The target is a pentapeptide repeat-containing protein from Bacteroidota.

Target sequence: MFSFKFDNCIMDYCTFYGTKLDKTHFIKCSLKEVDFSEANLSSSFFTESDLTGALFSNTNLQKTNFRTATNFAIDPEFNKMKEAKFNSFQLEGLLYKYGLDVE

Starting binder: GGSEEEEYELKSAYIYTLKKADGSLAMYLIAIGNNLLAVAPDGDAEFVDEIDEEEKVDLEAILAKARKYDPEVDSVTVVILTAPVPKEVNQ

Backbone model:
């Protein structure tokens, strides 16, 4: 299968609004304030990538791997989340609207 | 006229603790909206299923879902996180 890769890229403040990014690997990327709204990120990876302020709204995140991503805030109610993968350390980024204080 | 009242609604996330008969942790399940996140004891987490509002309060349904992943699950308890969240504005 084909996969696309962004390795060690700085893409802060870019937009991927409505784009096809399925099976894409973001490796050690800075993705601060990136707009992923309406994008297809299914089966993608955010490996060791900084997602501070990145926007995920109506985004297809099915099977997307966030296990080593940092600083994201994703509302599962507004995104397709089935089989998306996380680490338990990241629960704050999924529950931030509920005032969860994770130590 | 100038003042708009910001509206809030209460939203809840449900954290289920699933244990085996010997009292050891089998998994957590976390319901956020219609999404069900499964968290293994080693910290691996994955959104595995959808869940509706009736299922969230039906602990036998939660046990049944958990047993698909670990048939040794014996019991469930729940903690509910509730917070006011600004209502979505439709335009």
């Amino acid at each position: 299968m084909f996969s696309f890769k962004f390795d060690n890229c700085i893409m802060d403040y870019c937009t991927f609004y409505g784009t096809k990014l399925d099976k894409t690997h973001f490796i050690k990327c800075s993705l601060k304030e990136v707009d992923f709204s309406e994008a297809n990120l299914s089966s993608s990876f955010f490996t060791e990538s900084d997602l501070t302020g990145a926007l995920f709204s109506n985004t297809n995140l099915q099977k997307t791997n966030f296990r080593t991503a940092t600083n994201f805030a994703i509302d599962p109610e507004f995104n397709k989340m089935k089989e998306a993968k996380f680490n338990s350390f990241q629960l704050e980024g999924l529950l931030y609207k509920y005032g969860l204080d994770v130590e | 006229g100038g003042s708009e009242e910001e509206e809030y609604e209460l939203k809840s996330a449900y954290i289920y603790t699933l244990k085996k008969a010997d009292g050891s942790l089998a998994m957590y399940l976390i319901a956020i909206g219609n999404n069900l996140l499964a968290v293994a004891p080693d910290g691996d987490a994955e959104f595995v299923d959808e869940i509706d509002e009736e299922e969230k309060v039906d602990l036998e349904a939660i046990l049944a879902k958990a047993r698909k992943y670990d048939p040794e699950v014996d019991s469930v308890t729940v903690v509910i996180l509730t917070a006011p969240v600004p209502k979505e504005v439709n335009q």

All structures and binding changes below come from a model's prediction for each variant, and none has been measured.

D44E/V48P, made on the starting binder, gives a large predicted loss. In the parent, Asp44 on the binder's fourth strand forms a salt bridge with target Arg67, while binder Val48 has no steady contact. The variant cannot be placed reliably on the target. Glutamate keeps the charge but adds length, and proline removes a backbone NH and tends to distort a strand, so either could contribute. The starting design remains the parent.

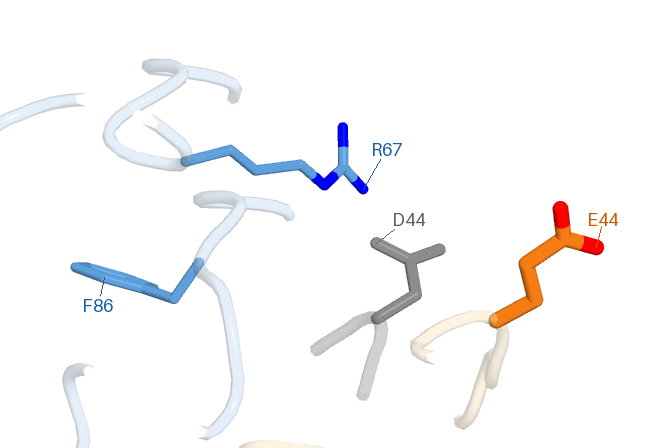
D44E is laid onto the parent's pose near target Arg67 and Phe86, with the old side chain gray, the new one orange and target residues blue. Only one of the repeated predictions is pictured each time, with dashes for its possible hydrogen bonds; only those that persist from model to model count as bonds in the text.

With G43S/E46Y, the modelled interaction gets much weaker. Both substitutions lie in the binder's fourth strand. Ser43 keeps glycine's backbone hydrogen bond to target Ser88, but where Glu46 lay against target Glu83 and Lys85, tyrosine meets only Lys85. Target Leu91 also changes partners, from binder Ile30 to Val39. That suggests a shift in how the binder sits, though I cannot tell which substitution causes it.

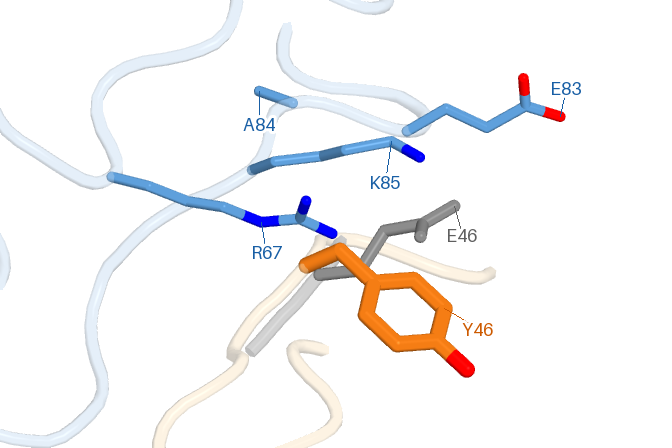
E46Y is shown with target Arg67, Glu83, Ala84 and Lys85.

N35V ranks far worse than the parent. Asn35, on the binder's third strand, hydrogen-bonds to the backbone of target Pro76 and rests against target Met81. Valine loses both interactions and only grazes Pro76. Its side chain cannot donate a hydrogen bond, so the likely lesson is that this spot needs a well-placed polar group, even though the neighbouring target side chains are nonpolar.

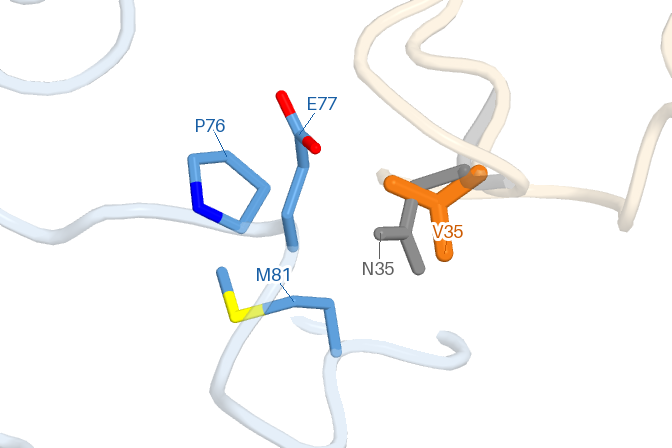
N35V appears beside target Pro76, Glu77 and Met81.

G43E/F47Y is strongly disfavored by the calculation. In the parent, binder Phe47 nestles among target Pro76, Met81, Lys82, Phe86 and Leu94, and its backbone pairs with target Glu83 and Ala84. The variant has no dependable docked arrangement, so its contacts are unknown. Tyrosine may push a hydroxyl into a largely hydrophobic pocket, and glutamate may crowd the spot where binder Gly43 pairs with target Ser88.

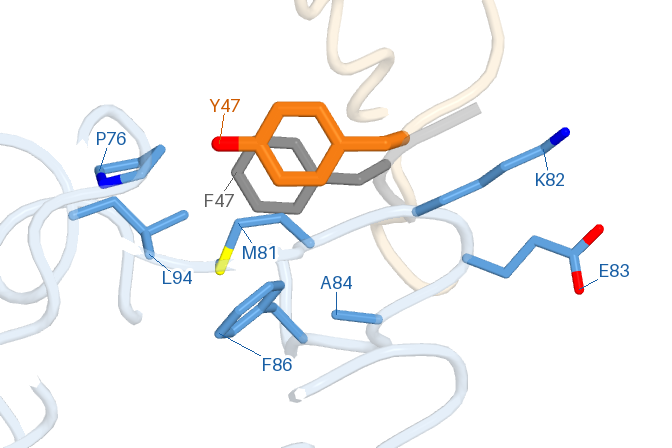
F47Y is drawn among target residues including Pro76, Met81, Phe86 and Leu94.

Predicted binding is weaker for K11E/E46N. Lys11, on the binder's first strand, makes a salt bridge to target Glu77 and leans on target Tyr98. Glutamate there puts a like charge near Glu77, although it finds a new salt bridge with target Lys97. Binder Asn46 trades the contacts with target Glu83 and Lys85 for a hydrogen bond to target Arg67, and binder Glu88 leaves target Phe78. The new polar contacts apparently do not repay what is lost.

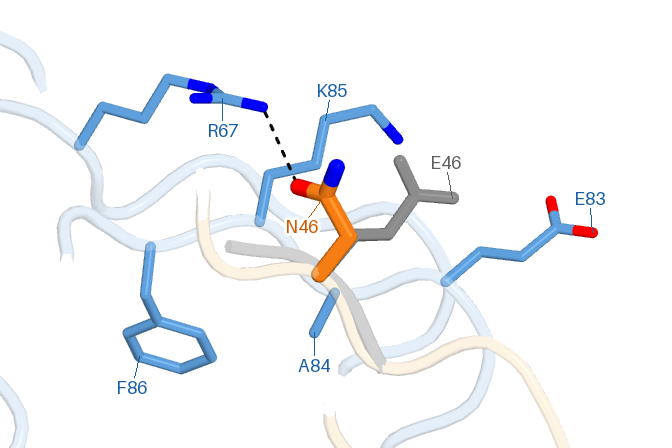
E46N is shown near target Arg67 and the stretch from Glu83 to Phe86.

A40L/L81I brings a predicted loss. Binder position 40, in the third strand, has no steady target contact as either alanine or leucine. Leu81, in the binder's fifth strand, sits against target Tyr98, whereas isoleucine only brushes target Tyr98 and Leu100. The contact between binder Ile30 and target Leu91 also disappears. Moving the branch closer to the backbone may spoil the fit to the tyrosine ring, but an indirect effect of A40L is possible too.

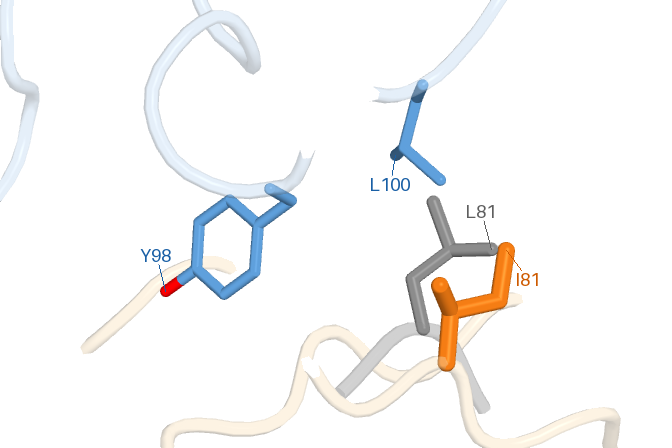
L81I is pictured with target Tyr98 and Leu100.

F47V makes the modelled interaction much weaker. Valine preserves the backbone hydrogen bonds to target Glu83 and Ala84 and still touches target Met81 and Lys82. It no longer reaches target Pro76, Phe86 or Leu94, and binder Asn35 loses its contact with Met81. Since the strand pairing survives this single substitution, the loss most likely comes from underfilling the pocket that held the phenyl ring.

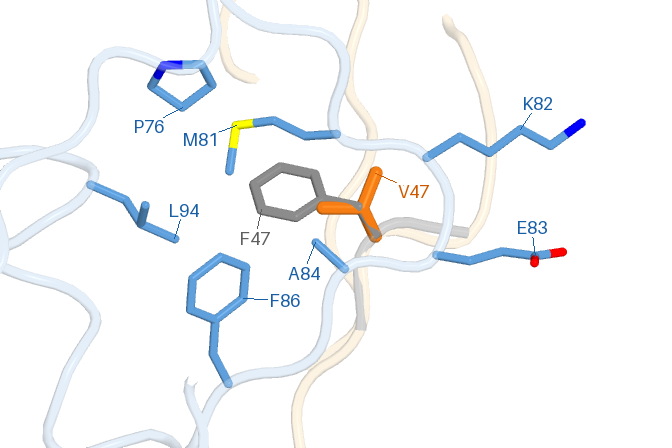
F47V is seen with target residues including Pro76, Met81, Lys82, Phe86 and Leu94.

N35Y/G43L ranks far worse. Binder Tyr35 gives up the hydrogen bond to target Pro76, bonds to the backbone of target Met81 instead, and lies against target Lys80 and Met81. Binder Leu43 keeps the backbone pairing with target Ser88, adds another hydrogen bond to it, and touches both Ser88 and target Phe89. Binder Asp44 and Glu46 gain contacts with target Arg67, while binder Ile30 loses target Leu91. With so much gained, the contacts do not readily explain the size of the loss.

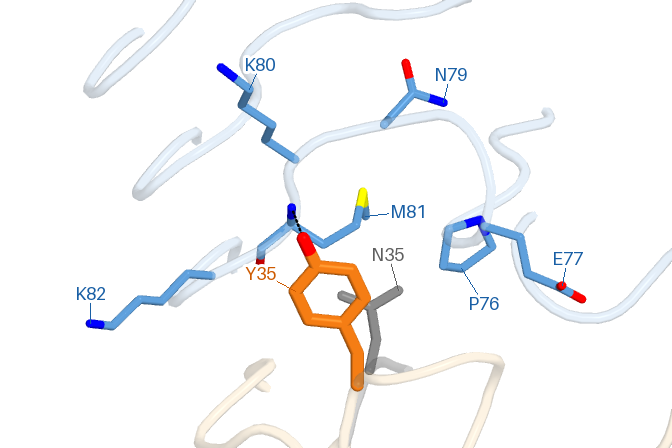
N35Y is shown along the target loop that includes Pro76, Lys80 and Met81.

G43M alone produces a large predicted loss. The parent's Gly43 makes a backbone hydrogen bond with target Ser88, and with methionine the model finds no convincing way to dock the binder. Serine and leucine kept that bond in earlier variants, so a side chain does not strictly prevent it, yet those variants also ranked far worse. Glycine's small size or backbone freedom may be what suits this end of the strand.

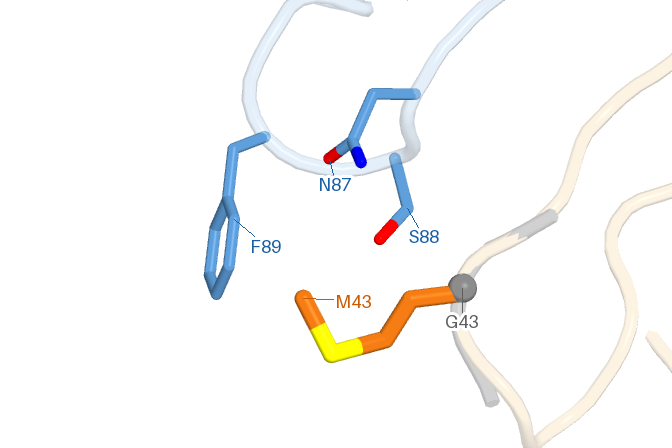
G43M appears next to target Asn87, Ser88 and Phe89.

The calculation disfavors L81V/V85G, a pair in the binder's fifth strand. Valine at 81 only skims target Tyr98, which leucine contacted well, and glycine at 85 removes a marginal contact with target Lys97. Binder Glu88 also loses target Phe78. As with isoleucine, a beta-branched residue at 81 seems to fit the tyrosine poorly, although glycine could also loosen the strand.

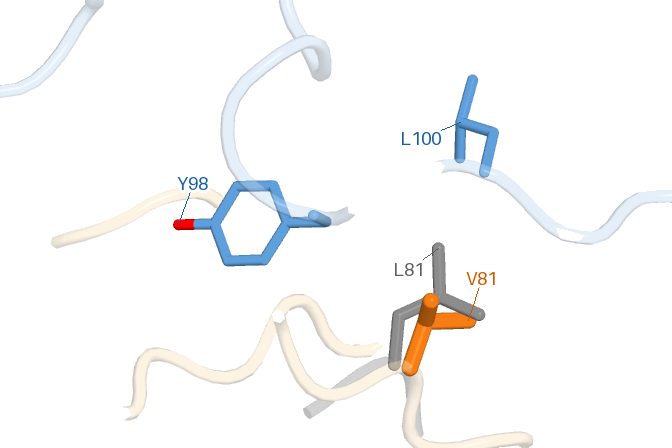
L81V is drawn beside target Tyr98 and Leu100.

For E46L/E88Y, predicted binding is much weaker. In the parent, Glu46 lies against target Glu83 and Lys85, and Glu88, in a binder loop, touches target Phe78. The variant's placement is too uncertain to show what replaces those contacts. Both substitutions exchange an acid for a more hydrophobic side chain, and their effects cannot be separated.

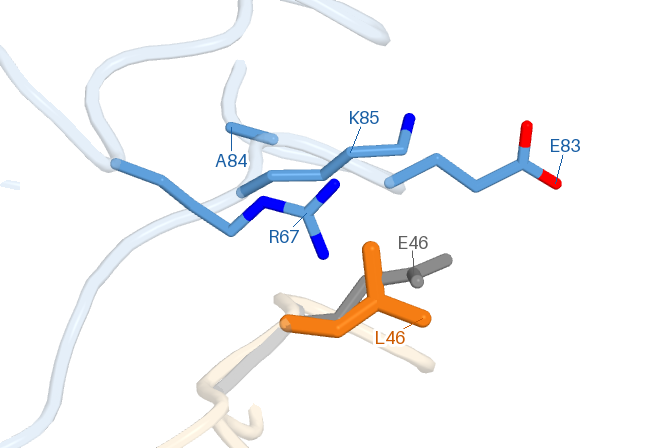
E46L is shown with target Arg67, Glu83, Ala84 and Lys85.

E46N by itself ranks worse than the parent. Asparagine makes only glancing contact with target Ala84, Lys85 and Phe86, in place of glutamate's packing against target Glu83 and Lys85. It offers less nonpolar surface and is a poor strand former, either of which could account for the result. This also means the earlier K11E/E46N loss cannot simply be assigned to the charge reversal.

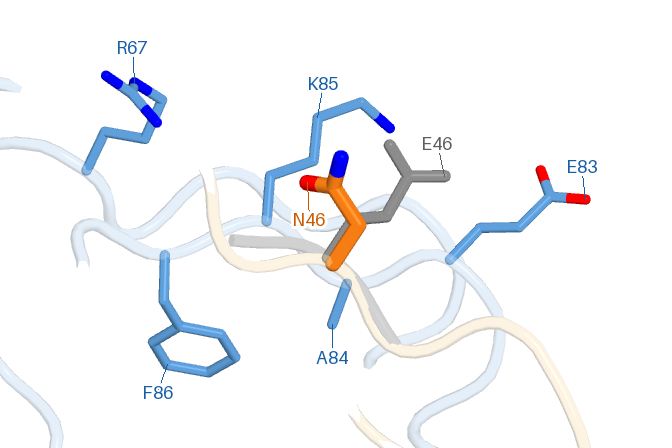
E46N is pictured with target Arg67, Glu83, Ala84, Lys85 and Phe86.

A large predicted loss follows from A13V/N35A. The parent's Ala13, in the first strand, sits against target Tyr98, and its Asn35 bonds to the backbone of target Pro76. No trustworthy complex emerges for the variant. Removing the amide could be enough, judging from N35V, so whether valine fits at binder position 13 stays open.

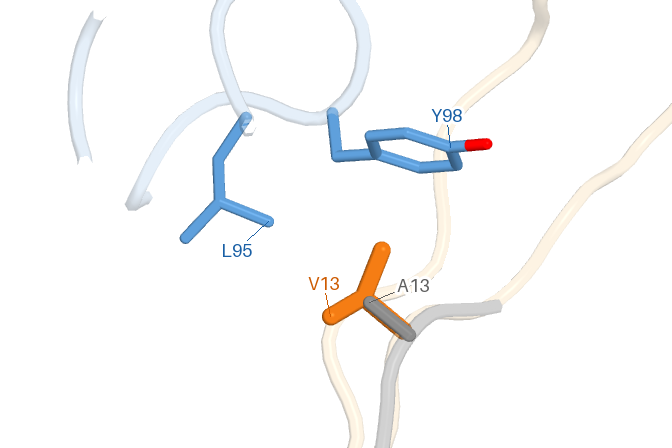
A13V appears with target Leu95 and Tyr98.

E46V gives a predicted gain and becomes the new parent. Valine contacts target Glu83 and Lys85 just as glutamate did, so the partners alone do not explain it. Plausibly, valine favors the strand conformation needed for backbone pairing, keeps the packing that asparagine lost, and removes a negative charge near Glu83. Hydrophobicity alone is no guarantee, since the variants with leucine or tyrosine here ranked far worse, although each carried a second substitution.

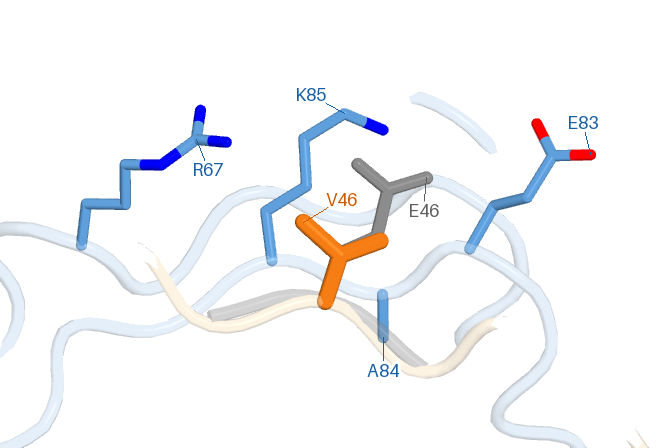
E46V is shown alongside target Arg67, Glu83, Ala84 and Lys85.

Adding A45E/L81Q to the E46V parent makes predicted binding much weaker. Binder Ala45 pairs its backbone with target Phe86 and also nestles against that residue, while binder Leu81 meets target Tyr98. The model cannot settle on a position for the variant. Each substitution puts a polar group where a nonpolar side chain met an aromatic residue, and either might be costly.

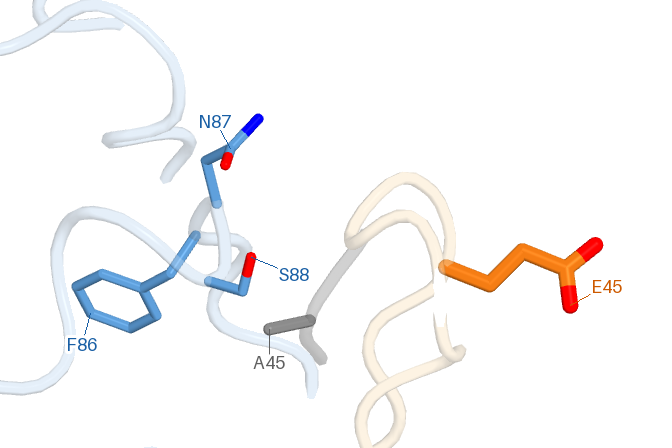
A45E is laid onto the parent's pose near target Phe86, Asn87 and Ser88.

F47S/E88R is heavily disfavored by the calculation. In this parent, Phe47 contacts target Pro76, Met81, Phe86 and Leu94, and binder Glu88 touches target Phe78. The variant gives no reliable complex to inspect. Small, polar serine would probably leave the pocket even emptier than valine did, though arginine may add to the loss.

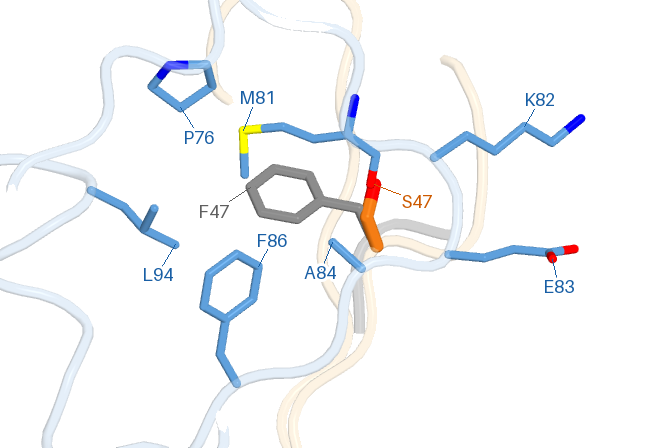
F47S is drawn among target residues including Pro76, Met81, Phe86 and Leu94.

With Y28D/L63K, the modelled interaction gets stronger, and both substitutions are kept. Position 28 is in the binder's second strand and position 63 in its second helix, and neither has a steady target contact before or after. The only contact change is that binder Glu88 leaves target Phe78, which does not explain a gain. An indirect effect on the binder's fold or surface is possible, and neither substitution can be credited alone.

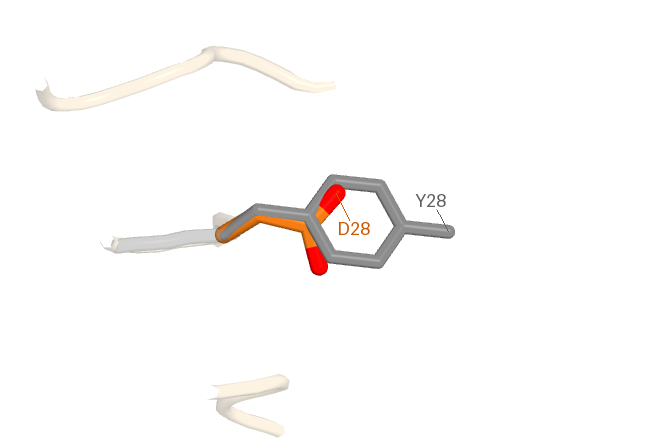
Y28D is shown with no target residue close enough to be drawn.

The best design overall carries Y28D/E46V/L63K. It ranks far better than the starting binder, and its interface is predicted with confidence.

Final binder: GGSEEEEYELKSAYIYTLKKADGSLAMDLIAIGNNLLAVAPDGDAVFVDEIDEEEKVDLEAIKAKARKYDPEVDSVTVVILTAPVPKEVNQ

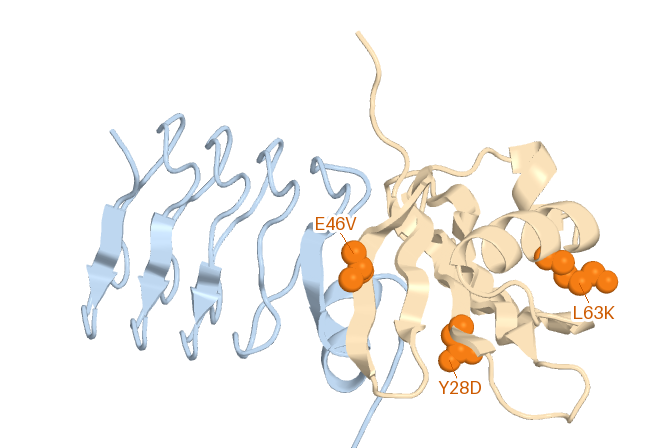
The whole final complex has the target in pale blue and the binder in pale orange, with the side chains changed by Y28D/E46V/L63K as orange spheres.

For this target, the predictions favor a binder strand, here residues 43 to 47, that makes backbone hydrogen bonds with target Glu83, Ala84, Phe86 and Ser88. Single substitutions give the clearest evidence on side chains. They favor glycine at binder position 43, valine over glutamate or asparagine at 46, and phenylalanine at 47 to fill the pocket formed by target Pro76, Met81, Phe86 and Leu94. They also favor asparagine at binder position 35, where it bonds to the backbone of Pro76.

The supporting positions are less directly tested. Binder Ile30 and Ile32 supply nonpolar contact with target Leu91, Leu95, Pro76 and Tyr98, and binder Ala13, Leu81 and Ala83 gather around Tyr98. Binder Lys11 and Asp44 match the charges of target Glu77 and Arg67, respectively. The contact with target Phe78 appears dispensable.

The predictions argue against shrinking binder Phe47, removing the amide at 35 or adding bulk at 43. On the weaker evidence of paired substitutions, they also disfavor beta-branched or polar residues at binder position 81, a charge at 45 and proline at 48. Extra contacts alone are not enough for a predicted gain, and the favored variants all preserve the core contacts of the starting interface.